Antibody substitutions against a psyllid acyl carrier protein

A methionine on a helix, surrounded by aliphatic and acidic side chains, marks this site on the acyl carrier protein of Diaphorina citri. The binder is an antibody Fv.

Target sequence: ADEAPPGKPTFNEVTQRVLKVVKAYDKVTADKLTTESHFINDLGLDSLDHVEVIMAMEDEFGFEIPDRDAEKLLHVKDVIRYIADREDVYE

Starting design: VH: EVQLVQSGAEVKKPGASVKVSCEASGYTITDYFMNWVRQATGQGPEWMGWMNPENGETGYAQKFQGRVTLTGDTSISTAYMELSSLRSEDTAVYYCARRARTISKGSKSGLDLWGRGTLVTVSS VL: DIVMTQSPSILSASVGDRVTITCRASQTGLSLYAWYQQKPAEAPKLLIYKGSTLDSGVPSRFSGSGSGTEFTLTISSLQPDDFGIYYCQQLKGRRMNFGQGTKVEIK

The two are predicted to dock like this:
Amino acid sequence: ADEAPPGKPTFNEVTQRVLKVVKAYDKVTADKLTTESHFINDLGLDSLDHVEVIMAMEDEFGFEIPDRDAEKLLHVKDVIRYIADREDVYE
Amino acid sequence: EVQLVQSGAEVKKPGASVKVSCEASGYTITDYFMNWVRQATGQGPEWMGWMNPENGETGYAQKFQGRVTLTGDTSISTAYMELSSLRSEDTAVYYCARRARTISKGSKSGLDLWGRGTLVTVSS
Amino acid sequence: DIVMTQSPSILSASVGDRVTITCRASQTGLSLYAWYQQKPAEAPKLLIYKGSTLDSGVPSRFSGSGSGTEFTLTISSLQPDDFGIYYCQQLKGRRMNFGQGTKVEIK
Repeated sequence: ADEAPPGKPTFNEVTQRVLKVVKAYDKVTADKLTTESHFINDLGLDSLDHVEVIMAMEDEFGFEIPDRDAEKLLHVKDVIRYIADREDVYE
Repeated sequence: EVQLVQSGAEVKKPGASVKVSCEASGYTITDYFMNWVRQATGQGPEWMGWMNPENGETGYAQKFQGRVTLTGDTSISTAYMELSSLRSEDTAVYYCARRARTISKGSKSGLDLWGRGTLVTVSS
Repeated sequence: DIVMTQSPSILSASVGDRVTITCRASQTGLSLYAWYQQKPAEAPKLLIYKGSTLDSGVPSRFSGSGSGTEFTLTISSLQPDDFGIYYCQQLKGRRMNFGQGTKVEIK
């Protein structure tokens, strides 16, 4: 297993923080949430919900996600991968 | 009582700087971004920037980049806006206003609490 | 920056009228929208966030809708307390852009 450099989160920590943000969203049912979940198709979010979740990720991790990238973050795992790549954290 | 209390009115000369304070009470300042918005007489609000009290990160509107500095001191629950190289066009009411950092239950994506404003007058 | 343009600039109406204010963004994007009411000598007050969600304590006669670049605020039956200036506001990431305002005044 990879260890994160000092001062960086691990991949598992990124995963758990992403799941925490999504779980806290008031329309999300925790039973249905997995890393494989599609925001719209599986979690029932509309397009404004998706924007709000992306903005919550920006707030949690402290950086901006450009529109062109955000439009591609349709599954929970897509967000996890994007954040991990940005933080230079690998599985 | 949940409120934002701003420092009093200021009169400044062109070229000077002004620093406006905004003290939060009744809530945890680090749960919210602090925003600064100004409004000249007869004009709409003009967003200046945001500051995250938890870690001091900021972002500024392009118009104010280089002249505005947003800071905070969590030990006294206070945010500050400093605007330098003042011009007569900077005469306005300056507001602090918060926005929730998270989307957890009960949080809002708008500016749900505003200070009463601080009039800054720049005249020679 | 994205420009937020409101129409009309001034709206004269009578108590009981249905009033609609439109806000247009100059660019599309992943954004949230809010509406504010401002009375003379007061700070703006949040009415609607996330496009259509009423802030607590805001009367149900206020509603918001829209998508893409066009958003509306509707007051279904104008009341005396509703005269003032209304602003739309875009939230994109942590950045904000306000519209220039729509003054709603007594006819």

All structures and binding effects here are computed, and none comes from an experiment. HC and LC mark the antibody's heavy and light chains, each numbered sequentially, and residues without either label belong to the target. Each round modifies the current lead, initially the starting design, and is compared with it.

What happens with LC L32D and LC K92R?

Prediction: Affinity falls sharply, and no reliable pose emerges. In the lead, LC Leu32 in CDR-L1 rests against Val51, Glu52 and Met55, while LC Lys92 in CDR-L3 forms a salt bridge with Asp67. Arginine keeps that charge, whereas aspartate puts an acid beside hydrophobic residues and a glutamate. The aspartate is the likelier problem, though this round cannot separate them.

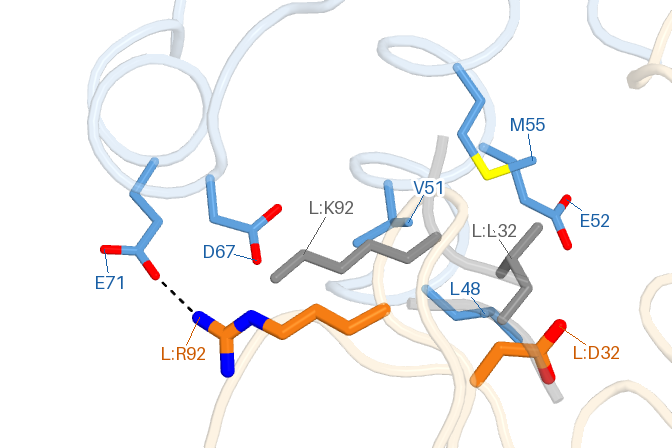
LC L32D and K92R near Val51, Glu52, Met55 and Asp67, with old side chains gray, new ones orange and target residues blue. In every panel, a dashed line is a polar contact in that particular model; the text follows the consensus of the predictions, so the two can differ.

How does LC R95Y fare?

Prediction: The variant is expected to be a weaker binder, and its placement is uncertain. LC Arg95 in CDR-L3 only grazes Glu64, which explains little. Losing a positive charge near an acidic surface may matter even without close contact.

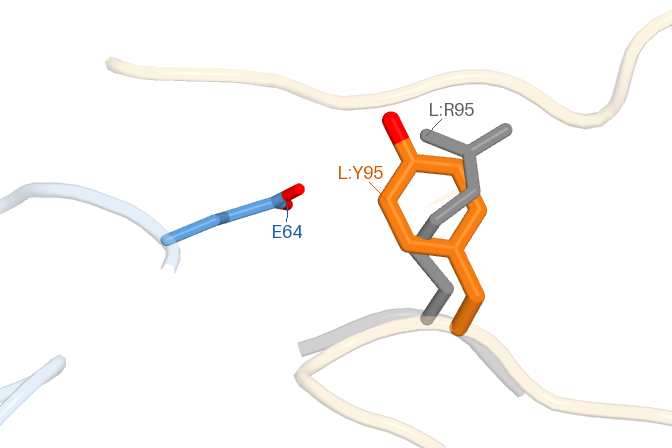
LC R95Y beside Glu64.

What about HC S104G, LC S31G and LC L32I together?

Prediction: This set is inferior by the score and has no dependable pose. HC Ser104 in CDR-H3 brushes Ala24, and LC Ser31 brushes Leu48 and Val51. Glycines may loosen their loops, and isoleucine, branching nearer the backbone, may fit the Val51 and Met55 patch less well than leucine.

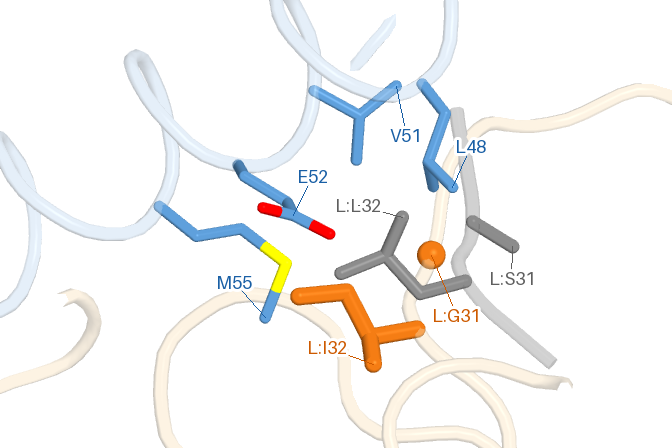
LC L32I and S31G with Leu48, Val51, Glu52 and Met55.

What follows from LC K50N, G93V and R94Y?

Prediction: Binding is predicted to diminish greatly, with no clear pose. LC Lys50 in CDR-L2 hydrogen-bonds to Tyr25 and pairs with Glu52. LC Arg94 in CDR-L3 pairs with Asp59 and bonds to the Glu58 backbone, while LC Gly93 only skims Met55 and Glu58. Removing both positive charges plausibly accounts for much of the loss.

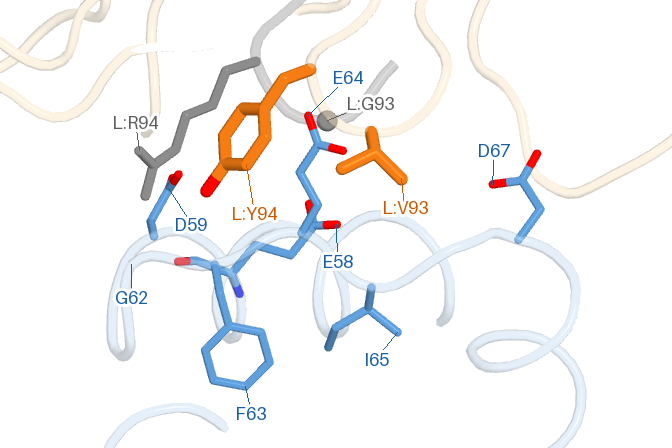
LC R94Y and G93V near Glu58, Asp59 and Glu64.

What do LC L32V and L91S do?

Prediction: Modelled affinity falls steeply, and the complex is poorly defined. LC Leu32 and LC Leu91, the latter in CDR-L3, both lie against Met55. Shorter valine and small, polar serine probably leave the methionine poorly covered.

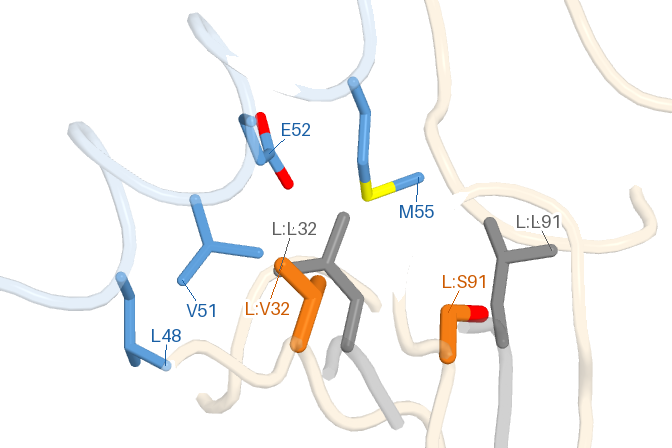
LC L32V and L91S around Val51 and Met55.

And LC L91F with LC R95Y?

Prediction: A much weaker binder is expected, again without a trustworthy pose. The tyrosine alone cost less, which suggests that phenylalanine adds harm. Its rigid ring may not fit against Met55 as leucine does.

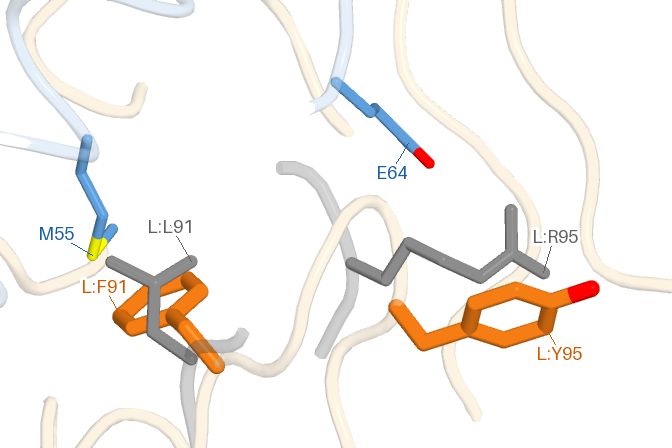
LC L91F and R95Y with Met55 and Glu64, the variant overlaid on the earlier pose.

What comes of HC R99K with LC L30F?

Prediction: Computed affinity rises, and this becomes the current lead. In CDR-L1, LC Leu30 touches Val51, Asp67 and Ala70. Phenylalanine keeps these, extends to His50, Ile54 and Glu71, and makes a backbone hydrogen bond to Asp67. LC Lys50 also settles against Asp49. In CDR-H3, HC Lys99 loses arginine's salt bridge to Asp59, so the ring's broader coverage is the likelier source of the gain.

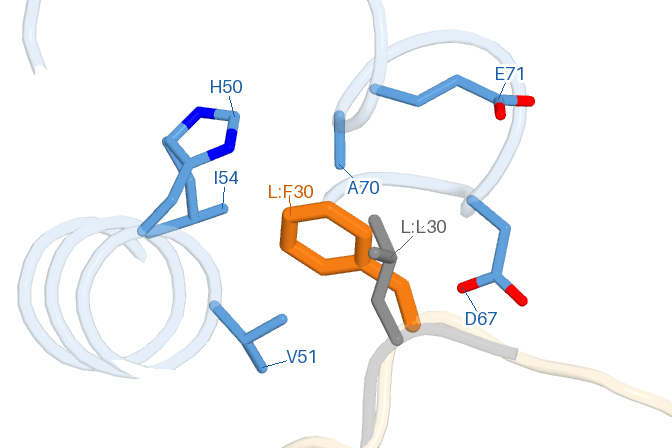
LC L30F among His50, Val51, Ile54, Asp67, Ala70 and Glu71.

How do HC N55I and LC K50G compare?

Prediction: The pair is far inferior by the score, with no settled pose. HC Asn55 in CDR-H2 has no lasting target contact, but LC Lys50 now bridges Asp49 and Glu52, bonds to Tyr25 and leans on Leu48. Glycine can do none of this, making it the main suspect.

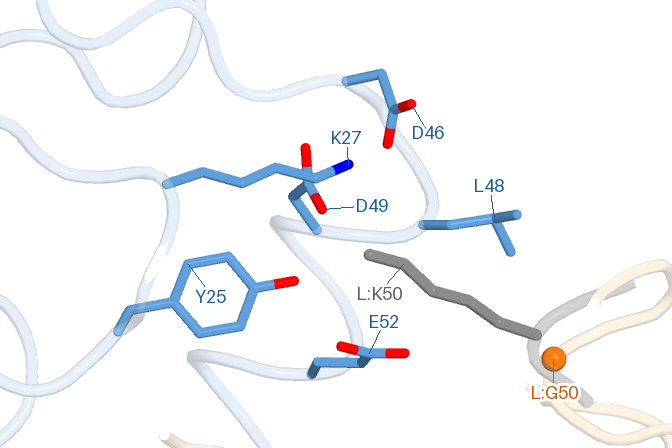
LC K50G facing Tyr25, Leu48, Asp49 and Glu52.

What does LC K50R bring?

Prediction: The substitution is predicted to boost binding and joins the current lead. Arginine keeps both salt bridges and the Tyr25 bond, still sits near the like-charged Lys27, and now rests on Leu48 and Glu52 rather than Leu48 and Asp49. The contacts change little, but its broad guanidinium group may span the two acids better.

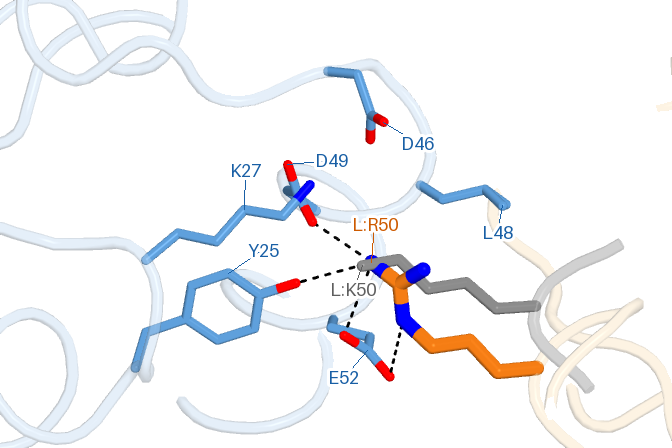
LC K50R with Tyr25, Lys27, Asp49 and Glu52.

What results from LC L91R and R94K?

Prediction: Affinity is computed to fall a long way. LC Lys94 preserves the links to Glu58 and Asp59, and LC Arg91 still meets Met55. In CDR-H3, HC Lys99 gains a bridge to Asp59 and HC Lys105 reaches Asp26, but HC Thr102 loses its hold on Met55, Ala56 and Asp59. A long, charged side chain beside the methionine may disturb that neighbouring loop.

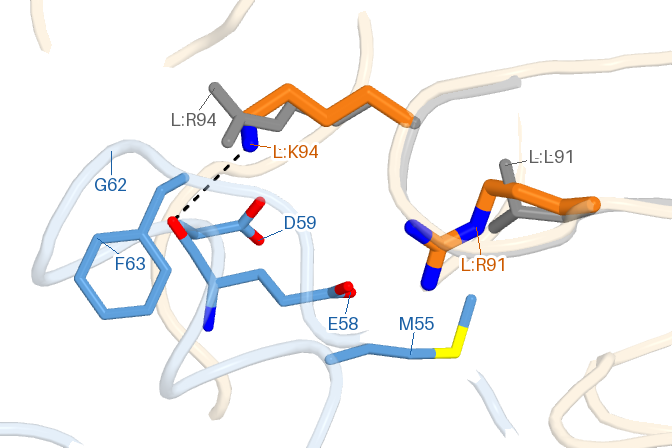
LC R94K and L91R beside Met55, Glu58 and Asp59.

What is the effect of HC I103P?

Prediction: Expect a weaker binder. In the current lead, HC Ile103 in CDR-H3 scarcely reaches Ala24, whereas proline lies against Glu52. The contacts do not explain the loss, though proline may constrain the loop unfavorably.

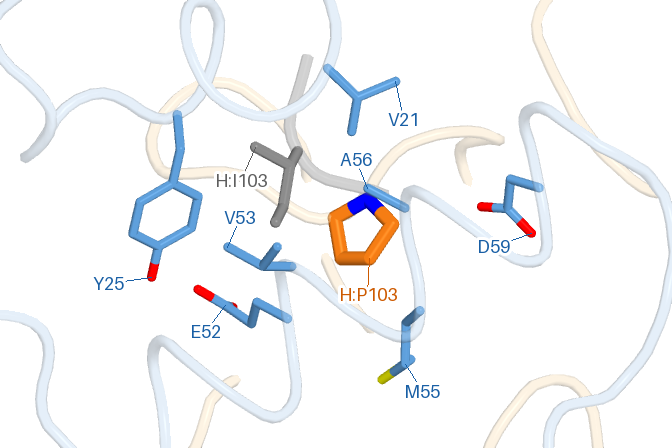
HC I103P near Tyr25, Glu52 and Ala56.

What about HC I103M with LC R94S and R95H?

Prediction: Modelled affinity falls, and the antibody sits differently on the target. LC Arg94 and LC Arg95 had been paired with Asp59 and Glu64. Now LC Ser94 bonds to Asp46 and Asp49, LC His95 grazes Asp26, and HC Met103 moves from near Ala24 to Val51, Ile54 and Asp67. The arginines may have helped fix the original orientation.

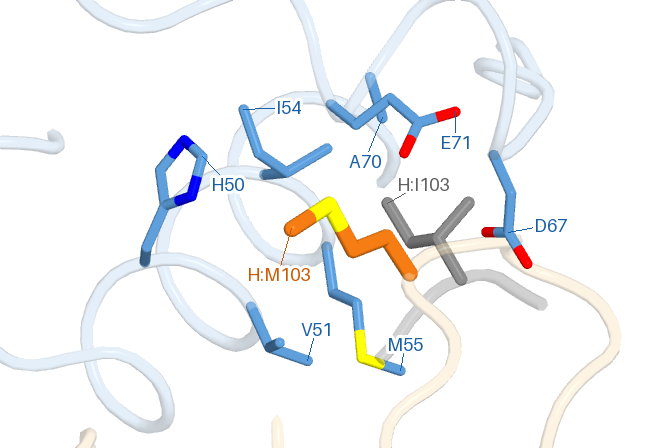
HC I103M near Val51, Ile54 and Asp67, with the old binder overlaid on the new pose.

How does LC R94L perform?

Prediction: This substitution greatly diminishes predicted binding. Leucine touches Asp59 but can neither pair with it nor bond to the Glu58 backbone. LC Arg50 also loses its bridge to Asp49, and a new one from HC Lys99 to Asp59 does not compensate. This acidic edge appears to favor arginine's polar tip.

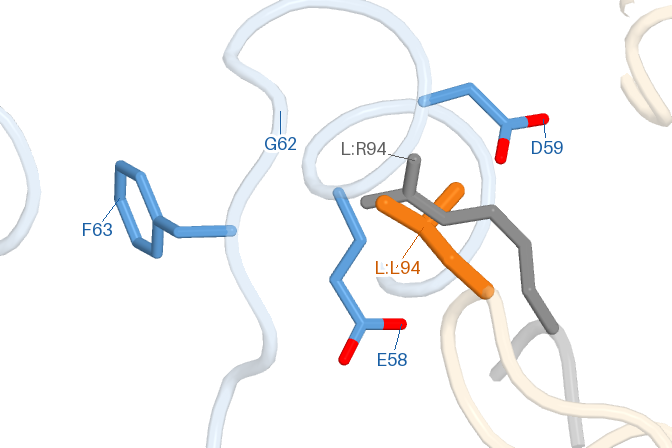
LC R94L next to Glu58, Asp59, Gly62 and Phe63.

What happens with HC I29F, HC I103D and LC G93S?

Prediction: The combination is superior by the score and becomes the current lead. Where glycine made only glancing contact, LC Ser93 hydrogen-bonds to Glu58 and rests on Glu64, which LC Arg95 now lies against too. HC position 29 in CDR-H1 has no steady target contact before or after, and HC Asp103 makes none. The serine's hydroxyl is the most visible explanation, but its effect is not isolated.

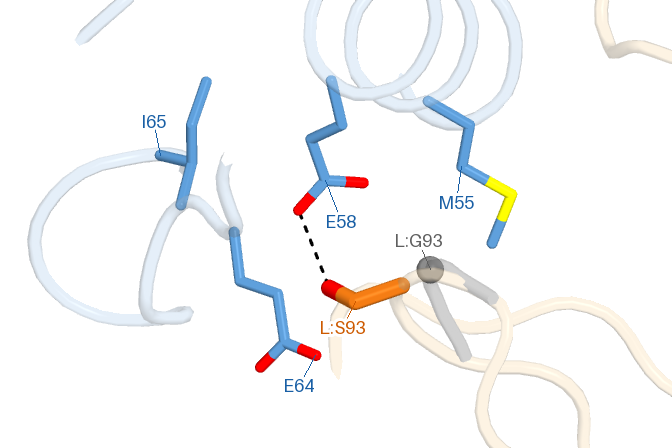
LC G93S with Met55, Glu58 and Glu64.

What do HC D103I, HC S104G and LC T53I give?

Prediction: A weaker binder is expected. HC Ile103 gains packing on Ala24, Tyr25 and Ala56, HC Gly104 brushes Ala24, and LC position 53 in CDR-L2 stays off the target. LC Ser93 shifts its packing from Glu64 to Glu58, and LC Arg94 meets Gly62. LC Leu91 loses Met55, which may outweigh the gains.

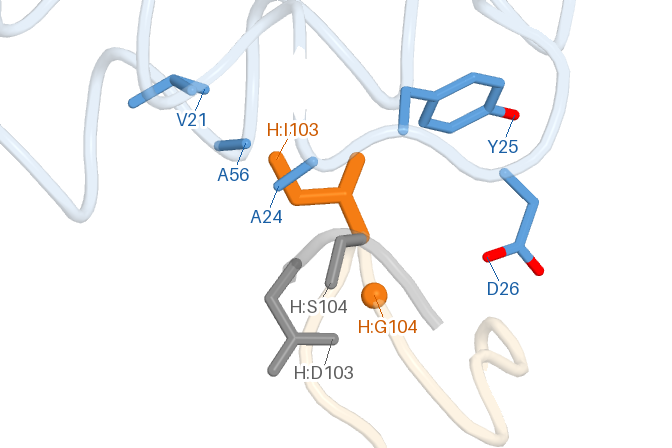
HC D103I and S104G near Ala24, Tyr25 and Ala56.

What do HC K99R, D103I and S104G give?

Prediction: Computed affinity rises, so all three are kept. These positions had no steady contacts. Now HC Arg99 pairs with Asp59, HC Ile103 nestles among Ala24, Tyr25, Glu52, Val53 and Ala56, and HC Gly104 grazes Ala24. LC Arg50 gains a bond to Tyr25, while LC Arg94 trades its Asp59 bridge for contact with Gly62. Comparison with the previous round points to HC Arg99, retaining LC Thr53, or both.

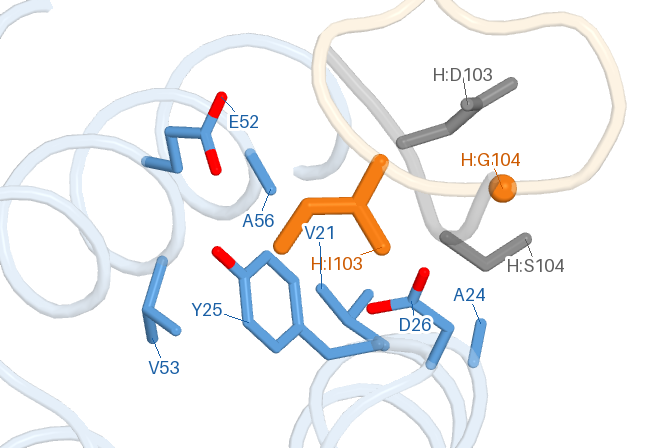
HC D103I and S104G among Ala24, Tyr25, Glu52, Val53 and Ala56.

This last lead is the best design, far superior to the start by the score and with a confidently modelled interface. It carries HC I29F and S104G and LC L30F, K50R and G93S.

Final design: VH: EVQLVQSGAEVKKPGASVKVSCEASGYTFTDYFMNWVRQATGQGPEWMGWMNPENGETGYAQKFQGRVTLTGDTSISTAYMELSSLRSEDTAVYYCARRARTIGKGSKSGLDLWGRGTLVTVSS VL: DIVMTQSPSILSASVGDRVTITCRASQTGFSLYAWYQQKPAEAPKLLIYRGSTLDSGVPSRFSGSGSGTEFTLTISSLQPDDFGIYYCQQLKSRRMNFGQGTKVEIK

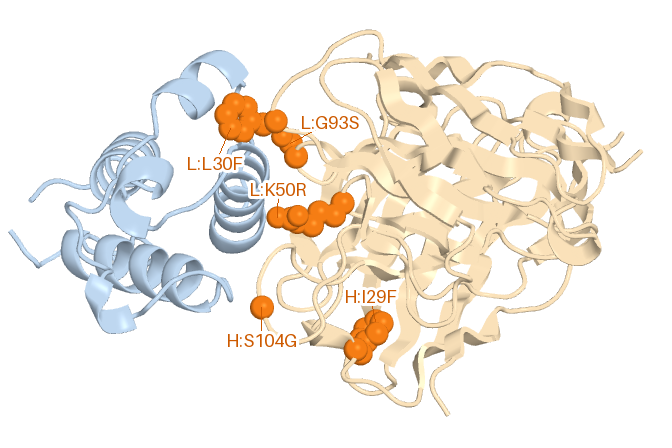
The final complex, with the target pale blue, the binder pale orange and side chains that differ from the start as orange spheres.

What does this target want from a binder?

The predictions favor hydrophobic coverage ringed by positive charge. Leucines at LC 32 and 91 cover Met55, with help from HC Thr102. Phenylalanine at LC 30 spreads over Val51, Ile54 and Ala70, and isoleucine at HC 103 fits between Tyr25 and Ala56. Around them, LC Arg50 meets Asp49 and Glu52, HC Arg99 meets Asp59, LC Lys92 meets Asp67, and LC Arg95 meets Glu64. LC Arg94 holds the backbone just beyond Asp59, and LC Ser93 offers Glu58 a hydroxyl.

The predictions disfavor removing the positive charge at LC 50, 94 or 95, placing proline at HC 103, and changing the size, shape or polarity of the leucines over Met55, although those leucines were only altered alongside other substitutions.